Q: A tryptophan sits in the patch that this binder covers, and it is the residue that catches my eye. The target is a DUF6922 domain-containing protein from a Parcubacteria group bacterium, and the binder is a 94-residue minibinder. What does the starting model show there?
Target: MNTNEKGSLPEIFRPILWSYRFEDMDIKKHKQAIIIQAINYGTLEHWRWIDRTYGREEIRKVMQEISSTTLRAHVKKLAFLLFGLAGQQRT
Starting binder: SREAEILRRLAKKLARELREGPLSREEIRALAEEAFKALVEVLGGEVVKKFSKENLKRYILIIIEFLSGEPVDEEEFERLIEVIYEIKERWASQ

Here is the predicted structure of the unmutated complex.
């Protein structure tokens, strides 16, 4: 049976939120941490989930608000391109 | 951007080719060379040089499915990744 119909954080996030108490994570309150960890350490499922849950606009805002070194170097350029942070128009 | 367009075109081509049928060895290699070239152009040689096979697989899968919206055939995708990684390793050793 489904486990996230009310917006609870899916269990796939537990391994990439290792420094947090998973049961205390709130999708709205901890949005920034969830997005950062999904981009830095996540798989396709994590990227799909944050895109579906928060939308491109909110993800963009978070990425613009964090320091330039918060995202890991090897994934930063790709995240900017896929979520449309580098001056993207419709693609 | 030009870089985003390069990735979008690659993703659509890979999604189509990996879905439509078993690929010959030569077809896999041609696609792998094209994908590798695009990755270097878009992400930079120093980034791509450091990719583990796991990272290469993860990020190419994200590129394909995020920009094309279509799942890929796992067996064909694995064949492609093996060749891209081989190309990267040979290039990086120069």
């Amino acid at each position: 049976m489904n486990t996230n119909e009310k917006g609870s954080l899916p269990e796939i996030f537990r391994p990439i939120l290792w420094s947090y108490r998973f049961e205390d994570m709130d999708i709205k309150k901890h949005k920034q941490a969830i997005i950062i960890q999904a981009i830095n350490y996540g798989t396709l499922e994590h990227w799909r989930w944050i895109d579906r849950t928060y939308g491109r606009e909110e993800i963009r805002k978070v990425m613009q608000e964090i320091s330039s070194t918060t995202l890991r170097a090897h994934v930063k350029k790709l995240a900017f391109l896929l979520f449309g942070l580098a001056g993207q128009q419709r693609t | 951007s030009r870089e985003a367009e390069i990735l979008r075109r690659l993703a659509k081509k890979l999604a189509r080719e990996l879905r439509e049928g078993p690929l010959s060895r030569e077809e896999i290699r041609a696609l792998a060379e094209e994908a590798f070239k695009a990755l270097v152009e878009v992400l930079g040689g120093e980034v791509v040089k450091k990719f583990s096979k796991e990272n290469l697989k993860r990020y190419i899968l994200i590129i394909i499915e995020f920009l094309s919206g279509e799942p890929v055939d796992e067996e064909e995708f694995e064949r492609l990744i093996e060749v891209i990684y081989e190309i990267k390793e040979r290039w990086a050793s120069q």

A: The tryptophan is the target's Trp47, on a helix with Leu44, Arg48 and Asp51. The binder's Ile62 and Phe66, both on its fourth helix, pack against it. Nearby, the binder's Tyr59 hydrogen-bonds to the target's His74, and its Glu65 forms a salt bridge with Arg48. At the other edge, the binder's Glu3 pairs with the target's Lys77. None of this is measured in a laboratory: the structures are computed, and each effect is called from a structure prediction model's interface score.

Q: The starting design is the first reference, then. Round one has two mutations: Asn55 to Gln, on helix 4, and Pro71 to Glu, in the loop after it. What happens?

A: The pair is predicted to be helpful, a plain gain, and becomes the reference. Residue 55 only grazes the target's His74 before and after. Pro71 touches nothing, while Glu71 comes near the target's Arg48, and the binder's Phe66 now packs on Arg48 too. Opposite charges at 71 and 48 may help, but the round doesn't separate the two mutations.

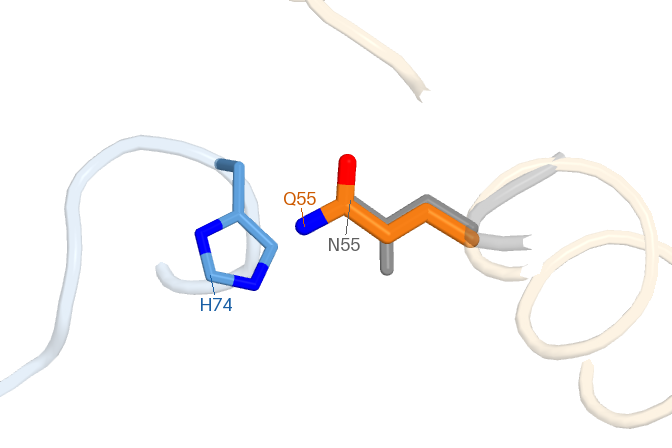
Asn55 to Gln beside the target's His74, with the old side chain gray, the new one orange and the target blue. Only one of the repeated predictions is pictured each time, with dashes for its possible hydrogen bonds; the text goes by what most predictions agree on, which may be fewer bonds.

Q: On that reference, take Lys12 to Arg on helix 1, Leu43 to His on helix 2 and Tyr59 to Asn on helix 4.

A: Together they are predicted to be harmless, and the reference stays. Residue 12 touches no target residue. His43 has only light contacts where Leu43 packed on the target's Leu78. Asn59 drops Tyr59's packing on His74, Val75 and Leu78 but hydrogen-bonds to the backbone of His74. The Glu3 salt bridge to Lys77 also goes. Asparagine is polar enough to keep a link to His74, which may offset some of the loss.

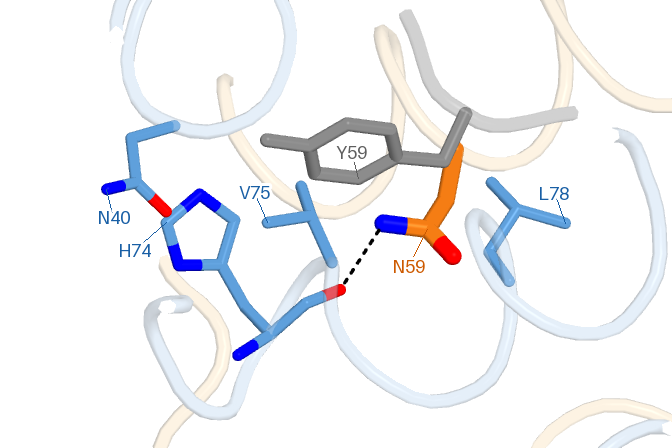
Tyr59 to Asn, with the target's Asn40, His74, Val75 and Leu78.

Q: Now Glu3 to Leu and Ala4 to Leu on helix 1, with Glu65 to Pro on helix 4?

A: This trio is computed to be strongly unfavorable, so the reference is kept. The model no longer places the binder with confidence, and the new contacts can't be read. In the reference, Glu3 pairs with the target's Lys77, Ala4 packs on Leu85, and Glu65 packs on Leu44 and pairs with Arg48. Leucine can't replace the charge that Glu3 offers Lys77, a possible factor, though the blame can't be divided.

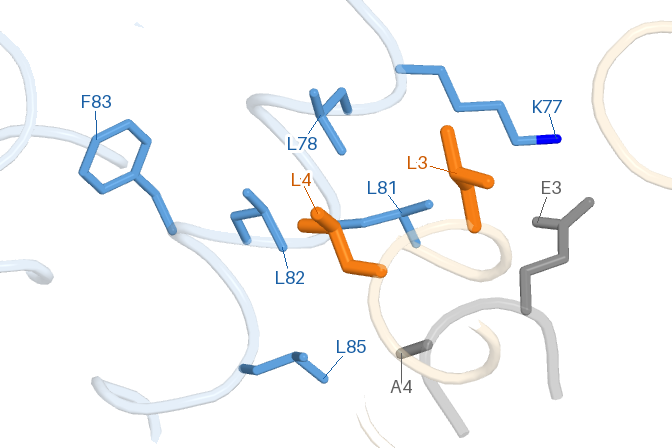
Glu3 to Leu and Ala4 to Leu, laid onto the earlier design's pose near the target's Lys77, Leu78 and Leu81.

Q: What if Glu65 to Pro comes instead with Leu56 to Phe and Tyr59 to Asn, all on helix 4?

A: That set is expected to bind about as well as the reference, which doesn't change. Residue 56 touches no target residue either way. Asn59 again hydrogen-bonds to the backbone of the target's His74 and still packs on Leu78. Pro65 keeps Leu44 but loses the salt bridge to Arg48. The side chain of the binder's Arg58 gains a hydrogen bond to the backbone of Gly42, which may compensate in part. So proline at 65 is not ruinous in every setting.

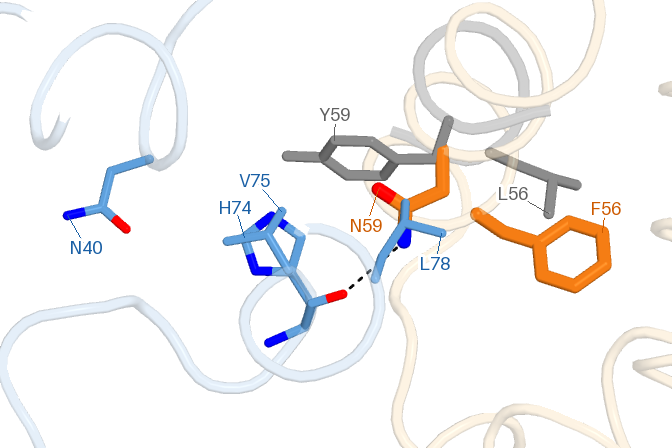
Leu56 to Phe and Tyr59 to Asn, with the target's Asn40, His74, Val75 and Leu78.

Q: Next, two isoleucines are cut down: Ile28 to Ala on helix 2 and Ile62 to Ala on helix 4.

A: The result is expected to be a far weaker binder, and the reference stands. Ile28 has no target contact. Ile62 packs on the target's Leu44 and Trp47, and Ala62 merely brushes them. Alanine is too small to fill the same space, a likely contributor, although the Ile28 mutation could also matter.

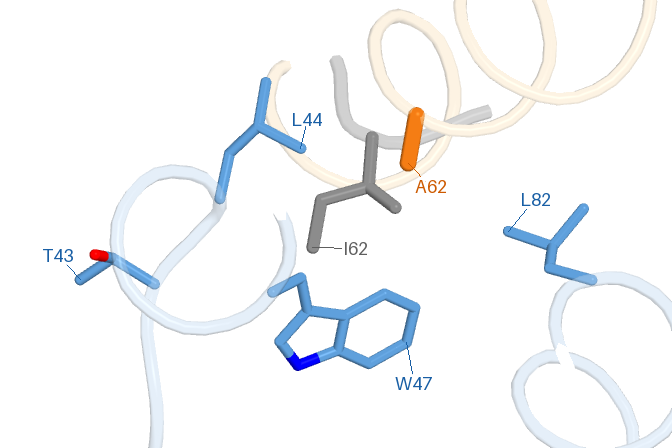
Ile62 to Ala, with the target's Thr43, Leu44, Trp47 and Leu82.

Q: And Leu7 to Phe on helix 1, with Arg58 to Trp and Phe66 to Tyr on helix 4?

A: These are predicted to be very harmful, and the reference holds. The binder's position becomes uncertain. Before the change, Leu7 lightly touches the target's Leu78 and Leu81, Arg58 packs on Thr43, and Phe66 packs on a broad group including Leu44, Trp47 and Phe83. Tyrosine brings a polar hydroxyl into that largely greasy group, which may hurt, but three mutations share the result.

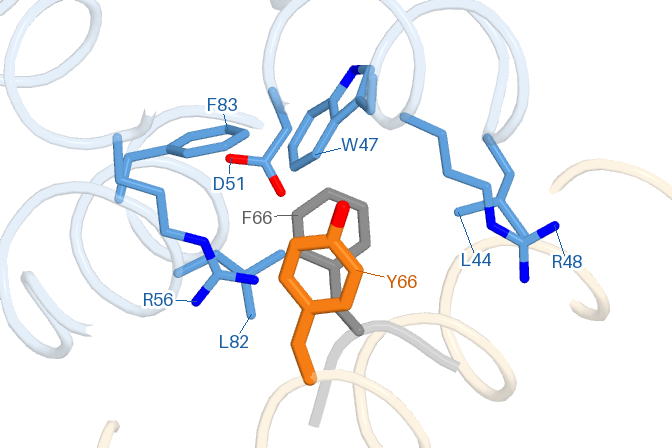
Phe66 to Tyr, with the target's Leu44, Trp47, Arg48, Asp51, Arg56, Leu82 and Phe83.

Q: Try Ser1 to Gly at the start of the chain, Val42 to Trp on helix 2 and Val47 to Ser on helix 3.

A: The set is computed to be highly unfavorable; the reference remains. No dependable placement emerges. Val42 hydrogen-bonds through its backbone to the target's Lys77, Val47 packs on His74, and Ser1 only skims Leu81. Tryptophan is much bulkier than valine and may not fit, but its share is unknown.

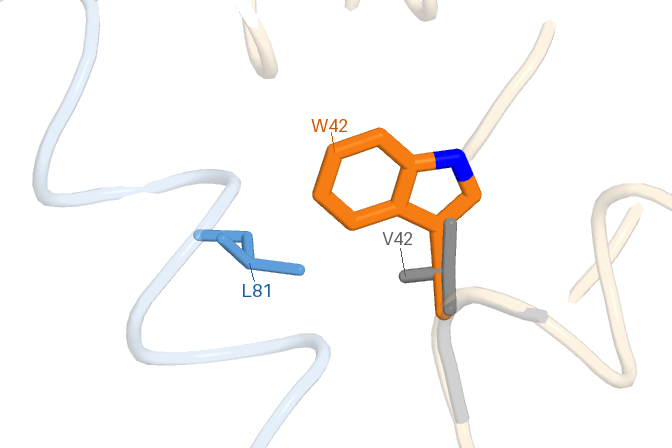
Val42 to Trp, laid onto the earlier design's pose beside the target's Leu81.

Q: Leu43 to His returns, this time with only Leu56 to Phe. Does it fare as before?

A: No, this pair is expected to be a much weaker binder, and the reference is unchanged. His43 has only light contacts with the target's Ala73, His74, Lys77 and Leu78, and Phe56 has none. Tyr59 loses its hydrogen bond to His74 and its packing there and on Val75. Each mutation was tolerated in another set, so the contacts don't fully explain the drop.

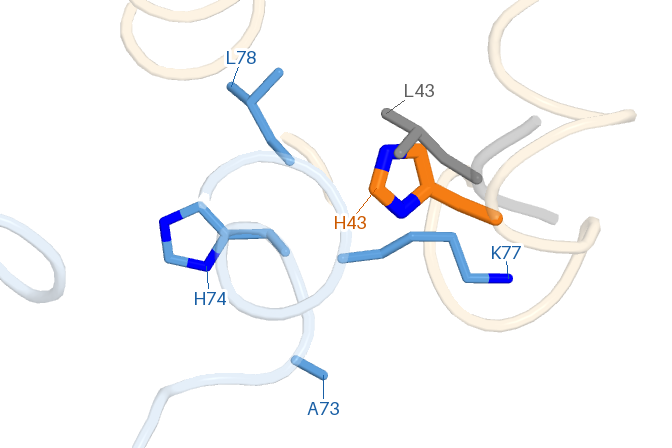
Leu43 to His, with the target's Ala73, His74, Lys77 and Leu78.

Q: What about Gly45 to Ala on helix 3, Glu65 to Ser on helix 4 and Arg79 to Glu on helix 5?

A: They are predicted to be severely harmful, so nothing is carried forward. The model loses confidence in the pose. Only Glu65 has steady target contacts beforehand, with Leu44 and Arg48. Serine is short and uncharged, so it can replace neither fully, but Gly45 and Arg79 may matter through the binder's own fold.

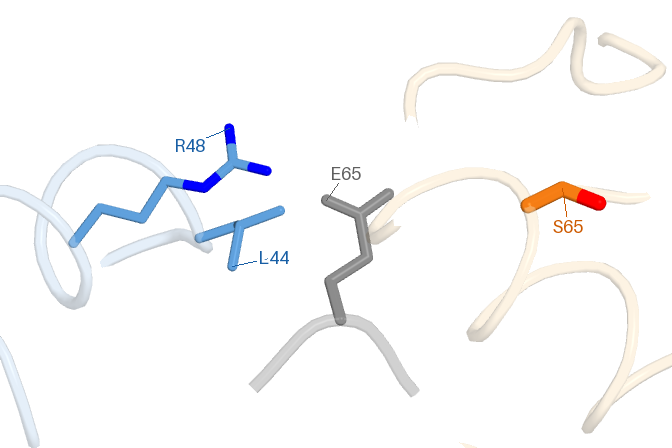
Glu65 to Ser, laid onto the earlier design's pose near the target's Leu44 and Arg48.

Q: Two helix 4 mutations now: Tyr59 to Phe and Glu65 to Met.

A: This double mutant is expected to be a far weaker binder, and the reference stays put. Phe59 still packs on the target's His74, Val75 and Leu78, but without a hydroxyl it loses the hydrogen bond to His74. Met65 keeps Leu44 and gives up the salt bridge to Arg48. The missing bond at 59 is a plausible cause, since asparagine there kept one, but the round doesn't isolate it.

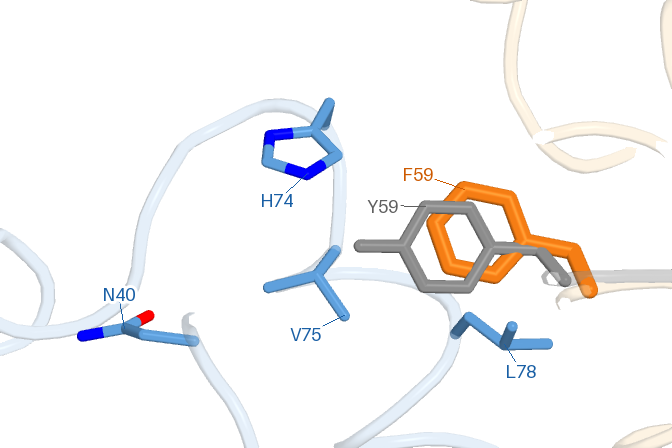
Tyr59 to Phe, with the target's Asn40, His74, Val75 and Leu78.

Q: Then Phe51 to Leu in a loop, with Leu61 to Phe and Ile62 to Phe on helix 4?

A: The trio is computed to be deeply unfavorable and is dropped. Its pose can't be trusted. In the reference, Phe51 packs on the target's His74, Leu61 on Leu44, and Ile62 on Leu44 and Trp47. Two larger rings side by side may crowd that surface, though Phe51 could be involved as well.

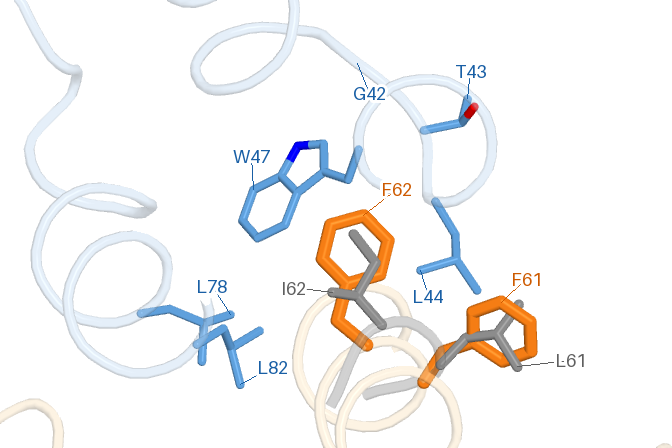
Leu61 to Phe and Ile62 to Phe, with the target's Gly42, Thr43, Leu44, Trp47, Leu78 and Leu82.

Q: How about Arg58 to Thr beside Tyr59 to Leu?

A: The pair is predicted to be harmful, though less drastically than many sets, and the reference persists. Thr58 loses Arg58's packing on the target's Thr43 and only grazes Gly42. Leu59 keeps Leu78 but loses the packing on His74 and Val75 and the hydrogen bond to His74. Leucine has no polar group to offer His74, which fits the decline without proving the cause.

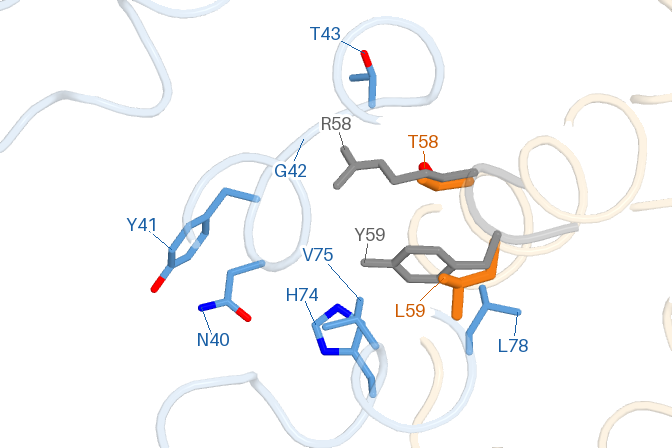
Arg58 to Thr and Tyr59 to Leu, with the target's Asn40, Tyr41, Gly42, Thr43, His74, Val75 and Leu78.

Q: Consider Ile6 to Arg and Lys12 to Arg on helix 1, plus Glu65 to Phe on helix 4.

A: This set is expected to be a far stronger binder, and it becomes the new reference. Residues 6 and 12 touch no target residue before or after. Phe65 gives up the salt bridge but packs on both Leu44 and Arg48 of the target. An aromatic ring can sit well against a greasy leucine and a positively charged arginine, a reasonable explanation, though the helix 1 mutations may contribute.

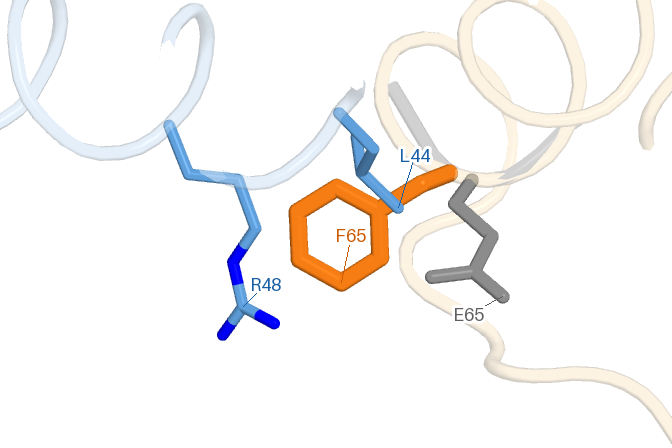
Glu65 to Phe, with the target's Leu44 and Arg48.

Q: On this new reference, test Ala4 to Glu on helix 1, Val47 to Ala on helix 3 and Glu71 to Lys in the loop.

A: They are computed to be sharply unfavorable, and the new reference stays. Glu71 now forms a salt bridge with the target's Arg48; Lys71 puts a like charge close to it. Glu4 packs on Leu81, but Glu3 no longer does. Ala47 still packs on His74, and Arg58 loses its hydrogen bond to the backbone of Tyr41. Charge repulsion at 71 is a likely factor, not an isolated one.

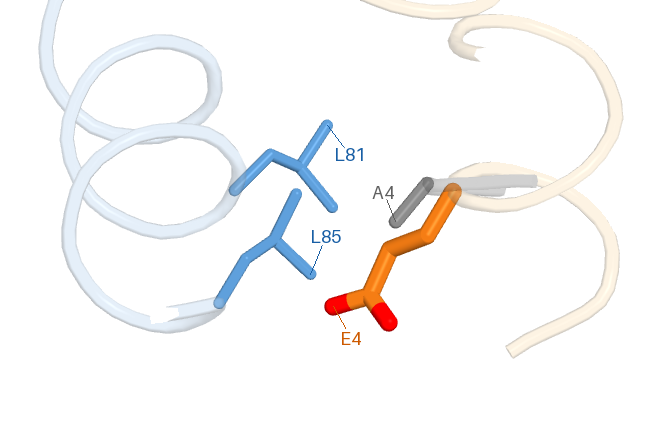
Ala4 to Glu, with the target's Leu81 and Leu85.

Q: Arg58 to Trp and Phe66 to Tyr come back, now with Ser1 to Met.

A: The combination is again predicted to be very harmful, so the reference is retained. The pose is unreliable. Arg58's hydrogen bond to the target's Tyr41 backbone and Phe66's wide packing are both at stake, while Ser1 only skims Leu81. Tryptophan lacks arginine's charge and tyrosine adds a polar group, so either could hurt.

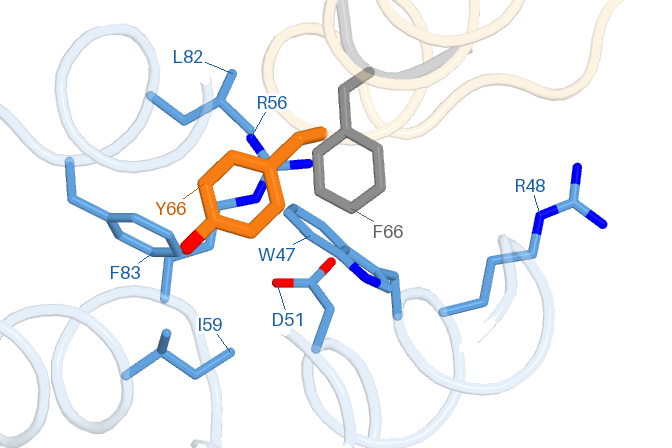
Phe66 to Tyr, with the target's Trp47, Arg48, Asp51, Arg56, Ile59, Leu82 and Phe83.

Q: Glu3 to Val, Arg58 to Glu and Phe66 to Met?

A: That triple mutant is expected to be a much weaker binder; the reference survives. Val3 loses the salt bridge to the target's Lys77. Glu58 still packs on Thr43 and hydrogen-bonds to the backbone of Leu44 instead of Tyr41. Met66 keeps Trp47, Arg56, Leu82 and Phe83 but loses Leu44, Arg48 and Asp51. Losing the aromatic ring may matter, alongside the lost charge at 3.

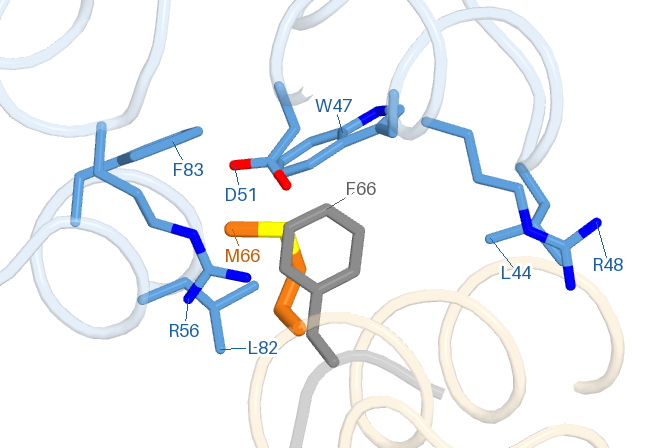
Phe66 to Met, with the target's Leu44, Trp47, Arg48, Asp51, Arg56, Leu82 and Phe83.

Q: And Phe51 to Gly in the loop, with Arg58 to Pro and Ile63 to Thr on helix 4?

A: All three together are predicted to be extremely harmful, and the reference is untouched. The binder has no settled position. Phe51 packs on the target's His74, Arg58 holds Thr43 and the Tyr41 backbone, and Ile63 packs on Leu78. Each replacement removes nonpolar bulk or charge, so the loss may well be shared.

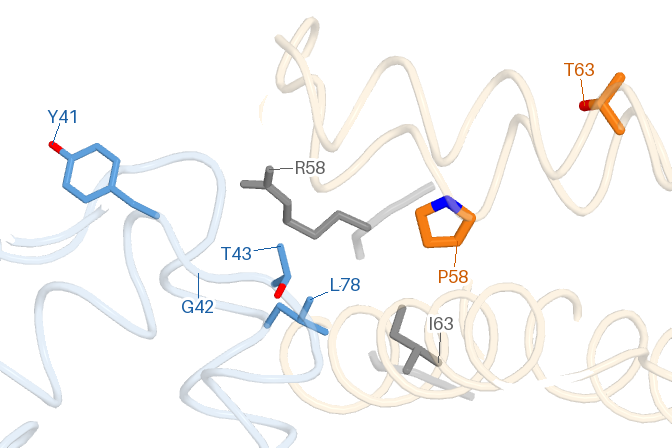
Arg58 to Pro and Ile63 to Thr, laid onto the earlier design's pose near the target's Tyr41, Gly42, Thr43 and Leu78.

Q: Gln55 to Val, Leu61 to Ser and Phe66 to Tyr, all on helix 4?

A: The set is computed to be very unfavorable, and the reference is kept. Val55 loses a faint touch on the target's His74. Ser61 only grazes Leu44, where Leu61 packed. Tyr66 keeps Asp51, Arg56, Leu82 and Phe83 but loses Leu44, Trp47 and Arg48. More polar side chains against Leu44 and Trp47 probably weaken the packing, though no single mutation can be blamed.

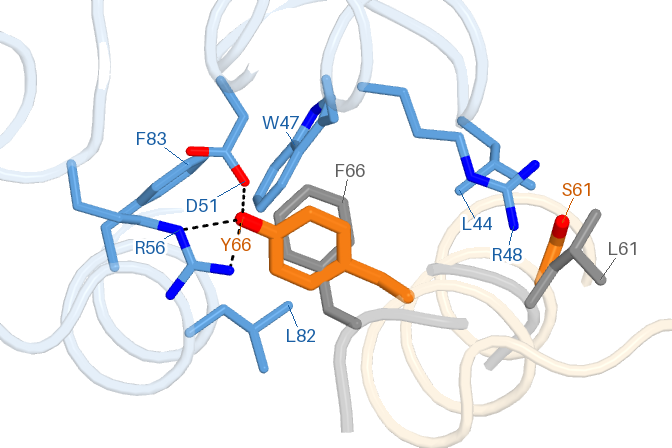
Leu61 to Ser and Phe66 to Tyr, with the target's Leu44, Trp47, Arg48, Asp51, Arg56, Leu82 and Phe83.

Q: Which design comes out on top, and how does it differ from the start?

A: The reference set by the Glu65 to Phe round is the overall best, and it is expected to be a far stronger binder than the starting design. It carries Ile6 to Arg, Lys12 to Arg, Asn55 to Gln, Glu65 to Phe and Pro71 to Glu.
Best binder: SREAERLRRLARKLARELREGPLSREEIRALAEEAFKALVEVLGGEVVKKFSKEQLKRYILIIIFFLSGEEVDEEEFERLIEVIYEIKERWASQ

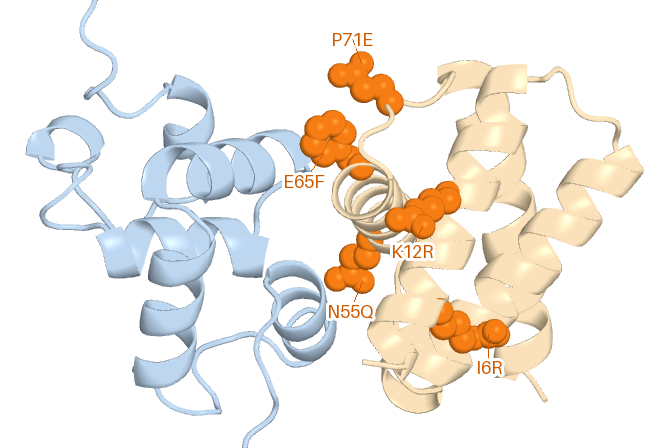
The whole final complex, target pale blue and binder pale orange, with the side chains that differ from the start as orange spheres.

Q: So what does this target want from a binder?

A: The predictions favor a greasy helix 4 lying along the target's Leu44 and Trp47. Position 66 wants phenylalanine: tyrosine and methionine appear only in losing sets. Leucine at 61 and isoleucine at 62 suit the same surface, where both smaller and larger replacements lose, always in company. Position 65 favors phenylalanine against Leu44 and Arg48; methionine and serine fare badly in their sets, while proline gives mixed results.

Around His74, position 59 should offer both bulk and a hydrogen bond. Tyrosine does, asparagine is tolerated, and phenylalanine and leucine sit in losing pairs. Arginine at 58 serves Thr43 and the Tyr41 backbone, and none of its replacements is in a winning set. Glutamate at 71 suits Arg48, so a positive charge there is best avoided. Glutamate at 3 suits Lys77, although two harmless sets lose that salt bridge. Leucine at 43 and isoleucine at 63 cover Leu78, with histidine at 43 giving mixed results. Because every round combines mutations, these are leanings to test one at a time, not settled rules.